A binder for this site on RecR, a DNA repair protein from Candidatus Troglogloeales bacterium, faced a problem of mixed chemistry. A helix and its neighboring loops offered leucine, methionine, tyrosine and proline side chains to bury, but acidic and basic groups lay among them. Covering the greasy parts meant finding acceptable neighbors for the charges too.

The target sequence: MEKKGVFNTLIEQLMALPGVGKKTAERYAFFILKMPEEQARTIATAITDAKDKLRHCKICNNMTEAEVGTPTAVCKICANGARDPQKILVVEEANTLYAIEKSGEYKGLYHVLHGTYSPLSDNGHEGTSASINGLMERIKQGMSFGISEVILAVSPNIDGEATALYLTRMIKPFGVKVTRIACGIPAGSDIEYADEVTLIKSLEGRRDV

The starting design, a 77-residue minibinder: QSLEDQVEEVVEAAMRNDNRATAMEDLDRRLDRLMAALEAAEAGDGGDDSIERRFELDQRLIDRVVAELQRYGRRNQ

Predicted starting complex, target first:
């Protein structure tokens, strides 16, 4: 068997990325070769640092930093004893978590799915399915210490609705209240331009005056 | 009639409603009825009516429903 040269190995590794074919990988490989050596080493270090230091929080599955060699990590939110442990807000992505945190108004804990539940496309042991399994174990373990509510913040599309249906049916047998984040017409918006789903959800959320 | 056929029929029937919130509520009610029928069939077959068995049935049922709901969504995009 013939050994592969270092340039061809680089191309092959770049082709492992989704959406990167041979021509694209060749362009990237040549670009990396002509950049200053320090800059190329910074890219390589960023890749290894991300793999070595970023972990999913063992409790809520959020991305968090941990020291190299540490087998598990707990994010700063889960580690914060001032948080209300009785509420778990389920989000599809970490950026939603940080958007909600920016307001400072939510005092409970989170759980991050990293996607939507899809038994058609999911391999069953990674990604969203693994996060859902972790959520179920977390609820089971928290029953003795009073998890009282799971709040769903999923996308208002068919994939989000399917995920919400799944979670609701799986969680309710534990006797935990399941709610969803309310939709409303944004401040400064005209009702006339709101989409159908937003209008329906806003009407359902109407209040006595 | 296979479970897969029953699930497809339930999803199609619920999703005929153009209002998505109403359709999802109807789907949930239809799932409760389907689950009850599955439990009754198992009891009539002399099977164990344990809490663990009902939980397993509901998990398998909901997985099939989620899959069919997402297939429905792809067909109607």

The binder met the site mainly with its second and third helices, and each new design was built from, and compared with, the running best. All structures and binding changes described here came from a computational model, with none observed in an experiment.

Binding was evaluated for Q70E, which was predicted to hurt it. Gln70, on the binder's third helix, had hydrogen bonded to the target's Ser118, Asp159 and Tyr117 backbone. Glutamate kept the Ser118 bond and reached the Leu120 backbone, but gave up the others and put a negative charge beside Asp159. Trading a hydrogen bond donor for a like charge probably explained the loss.

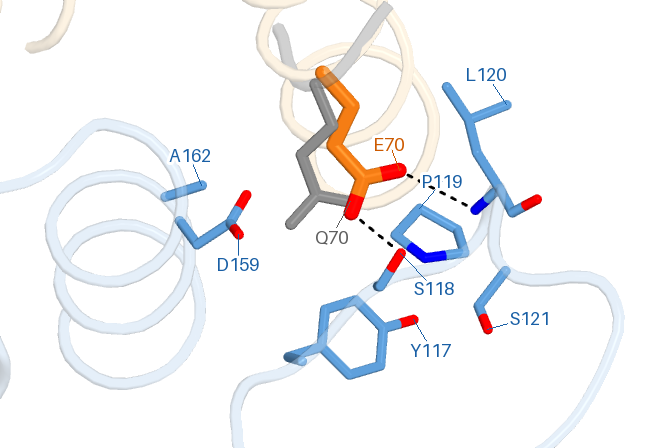
Q70E near the target's Tyr117, Ser118, Leu120 and Asp159, with the old side chain in gray, the new one in orange and target residues in blue. These views use one predicted model apiece and draw its polar contacts as dashes; a bond that most other predictions lack is treated as absent in the text.

If I had to sum up the prediction for L31P, it'd be much worse. Leu31, in the binder's second helix, had rested against the target's Arg169, and with proline the model could not place the binder reliably. Proline both removes leucine's reach and tends to disrupt a helix, so either could have been responsible.

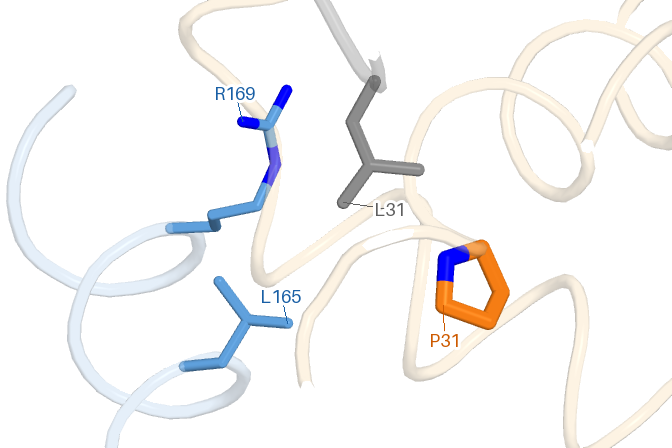
L31P laid onto the earlier design's pose, beside the target's Leu165 and Arg169.

As a variant of the running best, A21P was a weaker predicted binder. Ala21, near the start of the binder's second helix, had only grazed the target's Ile200, Lys201 and Glu204. Proline made firmer contact with Ile200, so the contacts did not account for the decline.

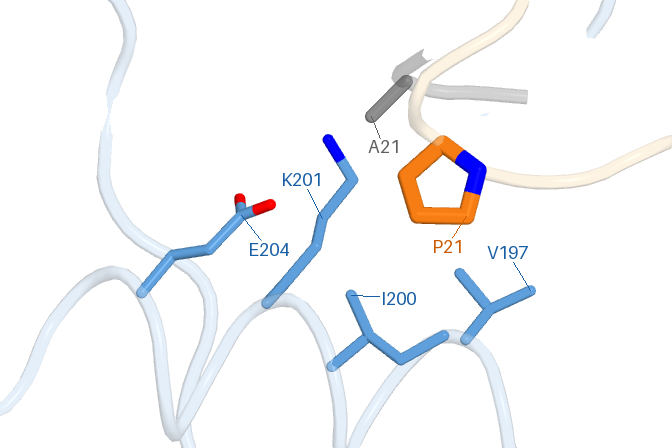
A21P with the target's Val197, Ile200, Lys201 and Glu204.

According to the prediction, D63N made the binder better at holding the target. Asp63 on the third helix had hydrogen bonded to the target's Tyr117, and asparagine did the same without the charge. Elsewhere, the binder's Glu25 gained a salt bridge to the target's Arg207. A neutral amide may be cheaper to bury than a carboxylate, though the local contacts did not settle the cause. This design became the running best.

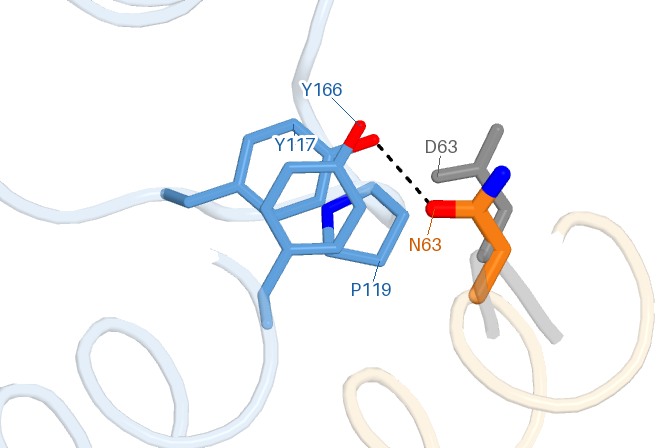
D63N with the target's Tyr117, Pro119 and Tyr166.

Modelled binding was neither helped nor hurt by A21R. The binder's Ala21 now lay just within reach of the target's Arg207, and arginine brought a like charge close to it. A flexible side chain at the rim can perhaps let water soften such repulsion. The mutation was not kept.

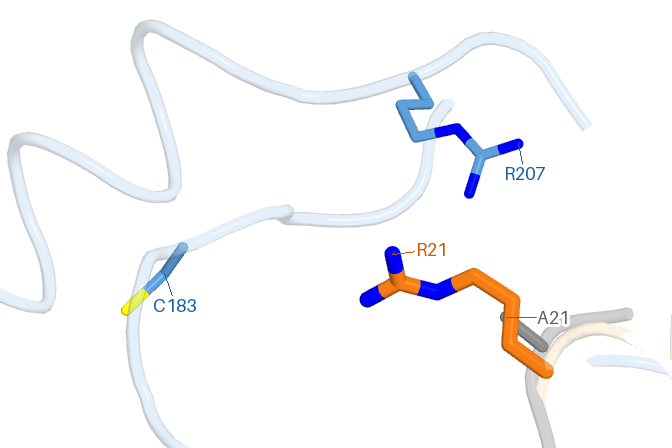
A21R near the target's Cys183 and Arg207.

The computed verdict on D28F was much worse. Asp28, on the binder's second helix, had formed a salt bridge with the target's Arg169. With phenylalanine there, no dependable arrangement of the complex emerged. The ring could not replace the charge pairing, and its bulk may have added to the trouble.

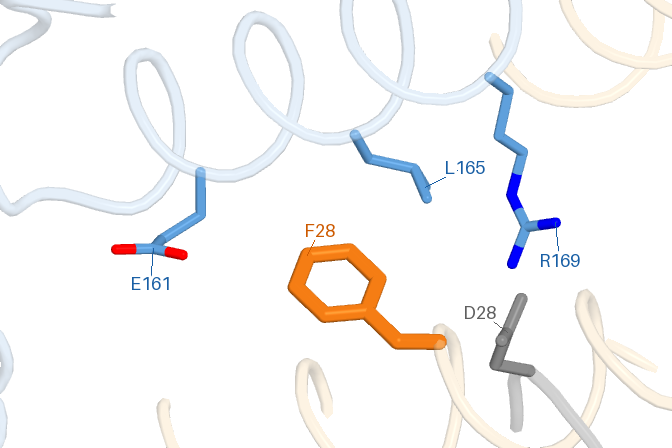
D28F with the target's Glu161, Leu165 and Arg169.

D32Y was a far weaker binder than the running best in the model. One helical turn along from Asp28, the binder's Asp32 had also paired with the target's Arg169, and tyrosine left the binding geometry uncertain. Aromatic rings can stack against arginine, but this one seemed to prefer acidic partners on that helix.

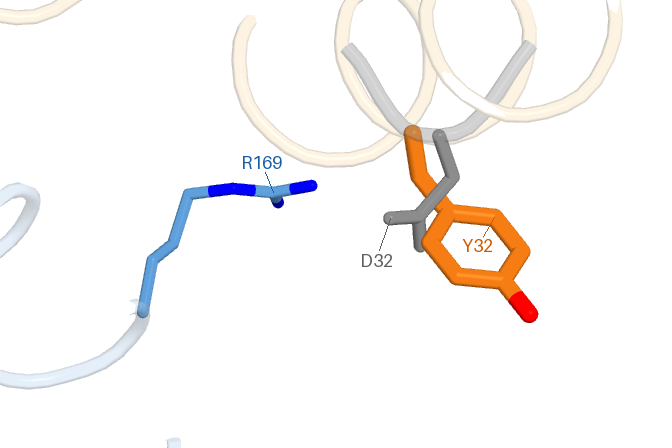
D32Y laid onto the earlier design's pose, next to the target's Arg169.

According to the prediction, Q59K improved the binder's hold on the target. Gln59 on the third helix had leaned against the target's Met170, and lysine did likewise, while the binder's Val66 lost touch with the target's Tyr117. Lysine's hydrocarbon stem is a reasonable neighbor for methionine, but the contacts offered no clear reason for the gain. Q59K joined D63N in the running best.

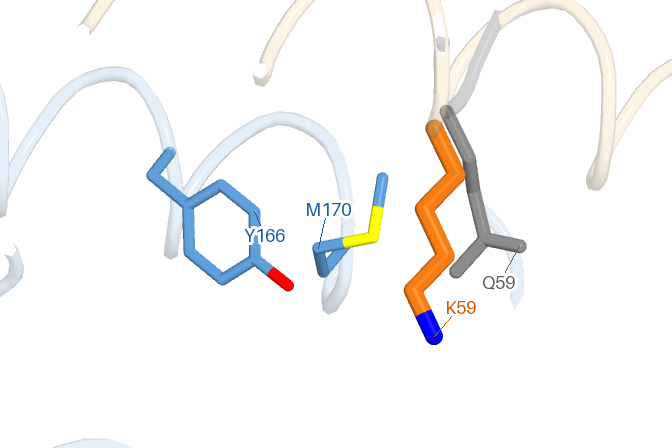
Q59K beside the target's Tyr166 and Met170.

Binding was evaluated for L31A, which was predicted to hurt it badly. Shortening the binder's Leu31, which had lain against the target's Arg169, left the model unsure where the binder belonged. Alanine suits helices well, so helix disruption could not readily explain both this result and the proline one. Leucine's bulk probably mattered, whether against the target or in supporting the binder's own fold.

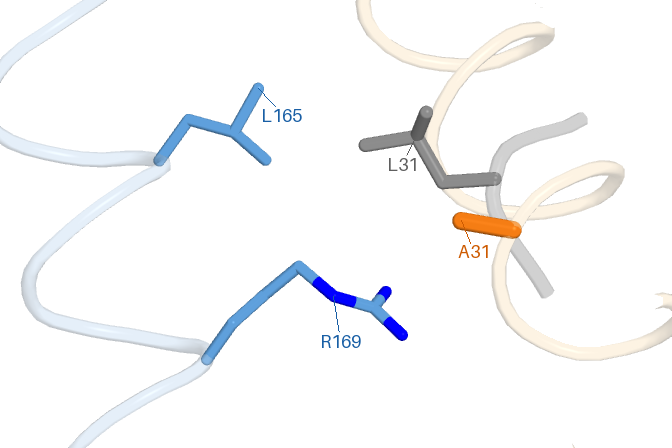
L31A near the target's Leu165 and Arg169.

If I had to sum up the prediction for I62A, A67V and L69V together in a word, it'd be worse. All sat on the binder's third helix. Ile62 had spanned the target's Leu165, Tyr166 and Arg169, whereas alanine reached only Tyr166. Val67 added the target's Pro119 to an existing Leu120 contact, and Val69 added Ile158 to Ala162.

Elsewhere, the binder's Phe55 and Val66 picked up the target's Pro173 and Tyr117, respectively, while its Gln70 lost the hydrogen bond to Ser118. The space left by isoleucine was a plausible culprit, but no mutation was tested alone, and the set was dropped.

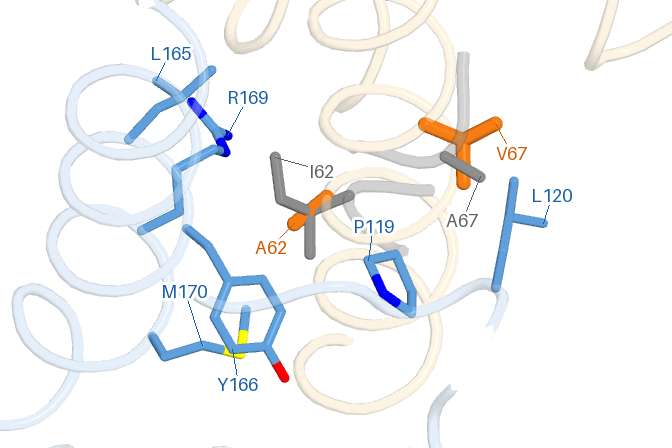
I62A and A67V with the target's Pro119, Leu120, Leu165, Tyr166, Arg169 and Met170.

As a variant of the running best, the design with D58R, A67I and Q70R was a stronger predicted binder. Along the third helix, position 58 exchanged its salt bridge to the target's Arg169 for contact with Pro173. Ile67 covered the target's Pro119 as well as Leu120. Arg70 kept the hydrogen bond to the target's Tyr117 backbone, swapped one to Ser118 for one to Thr116, and formed a salt bridge with Asp159.

The surrounding fit shifted too. The binder's Asp28 gained a backbone hydrogen bond with the target's Arg169, while Leu31 slipped off that residue. Its Val65 met the target's Leu165 as Met24 and Asp28 left it, and Val66 regained Tyr117. A positive charge beside Asp159 made sense after the Q70E result, but the credit could not be divided. All three mutations were carried forward.

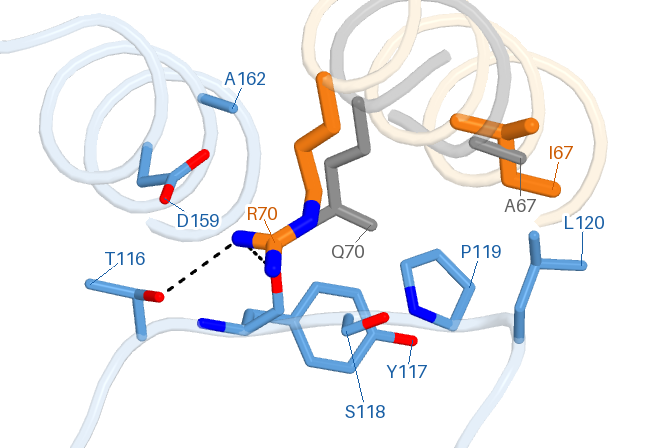
Q70R and A67I with the target's Thr116, Tyr117, Ser118, Pro119, Leu120 and Asp159.

According to the prediction, R20G made the binder worse at holding the target. Arg20, at the start of the second helix, had hydrogen bonded to the target's Pro156 backbone and lain along Asn157 and Glu161. Glycine made no lasting contact, and the binder's Arg58 also came away from the target's Pro173. Losing the side chain, a more flexible backbone, or both could have been the cause.

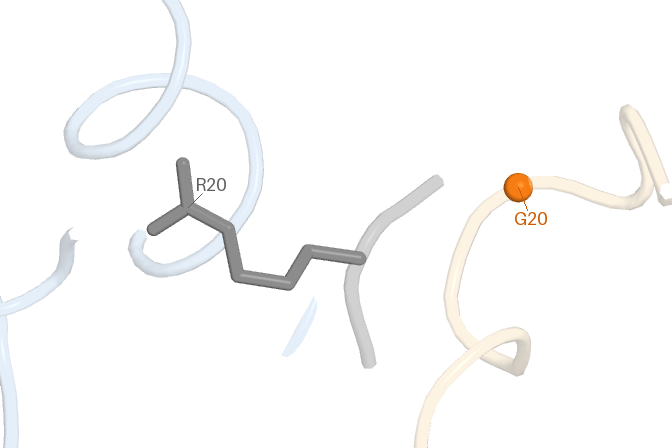
R20G, with the old binder laid onto the new pose and no target residue close enough to be drawn.

Binding was evaluated for M15R, R20K and D28G together, which were predicted to hurt it severely. Met15, on the binder's first helix, had brushed the target's Ile158, while arginine found no stable partner. Lys20 lost Arg20's contacts and merely skimmed the target's Glu196 and Ile200. Gly28 kept the backbone hydrogen bond with the target's Arg169 but could form no salt bridge.

New contacts from the binder's Asn19, Ala21 and Leu31 did not compensate, and its Val66 left the target's Ala162. The missing acid echoed D28F, though the blame could not be pinned on one mutation.

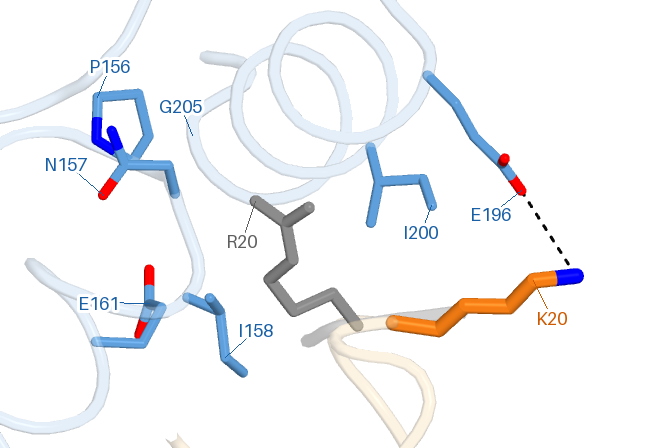
R20K with the target's Pro156, Asn157, Glu161, Glu196 and Ile200.

In a word, the prediction for R20L was neutral. Leucine could not hydrogen bond to the target's Pro156, yet it still lay against Asn157 and Glu161. The binder's Met15 settled onto the target's Ile158, and Met24 took up contact with Leu165 as Leu27 lost it. Since glycine and lysine had both left this patch, covering it seemed to matter more than the hydrogen bond or the charge. Arg20 stayed in the running best.

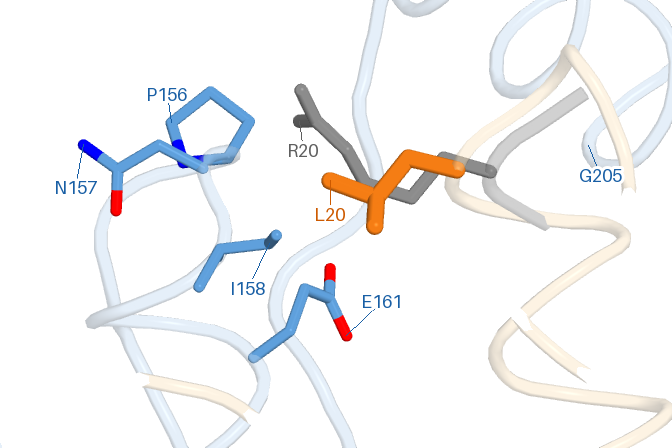
R20L with the target's Pro156, Asn157, Ile158 and Glu161.

With R58Y, K59R and I62L, the design was a much weaker predicted binder than the running best. On the third helix, Arg58 had touched the target's Pro173, Lys59 its Met170, and Ile62 its Tyr166 and Arg169. After the change, the model found no trustworthy placement for the binder. Even swaps that conserve charge or size alter shape, which may have mattered in this cluster, but the individual effects remained unknown.

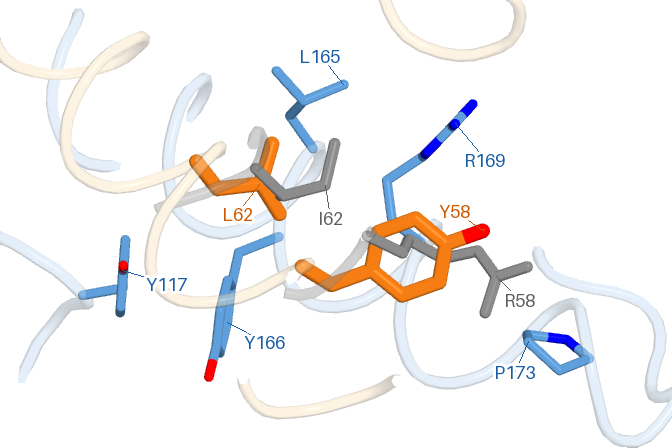
I62L and R58Y with the target's Tyr117, Leu165, Tyr166, Arg169 and Pro173.

The best design overall carried D58R, Q59K, D63N, A67I and Q70R, all on the third helix. It was predicted to bind far better than the start, and its interface was modelled with confidence.

Its sequence: QSLEDQVEEVVEAAMRNDNRATAMEDLDRRLDRLMAALEAAEAGDGGDDSIERRFELRKRLINRVVIELRRYGRRNQ

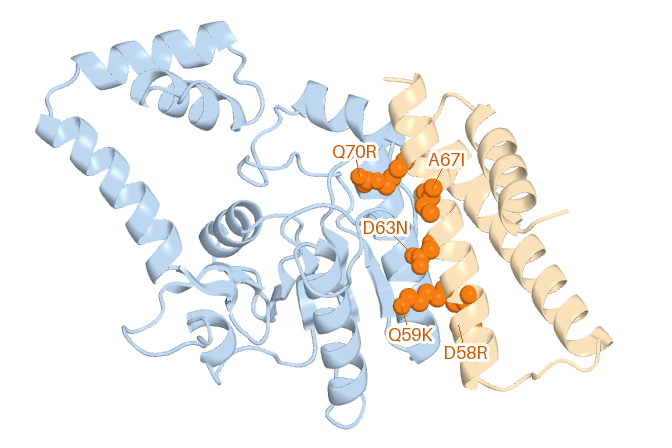
The whole final complex, with the target in pale blue, the binder in pale orange and side chains that differ from the start as orange spheres.

For this target, the predictions favored acids at binder positions 28 and 32 to pair with the target's Arg169, with a full-sized leucine at 31. They also favored a design with a nonpolar stripe: the binder's Leu27 and Val65 on the target's Leu165, Ile62 and Val66 around Tyr166, Ile67 over Pro119 and Leu120, and Leu69 against Ile158 and Ala162. Those positions were either untested or changed only in groups, so their individual worth was less certain.

Around that stripe, the predictions preferred a neutral amide at binder position 63 for the target's Tyr117, lysine at 59 beside Met170, and a side chain at 20 that covered Asn157 and Glu161. Arginines at 58 and 70, facing the target's Pro173 and Asp159, had support as part of a combination. The changes to avoid were an acid at 70, aromatics at 28 or 32, alanine at 31, proline at 21 or 31, and glycine at 20.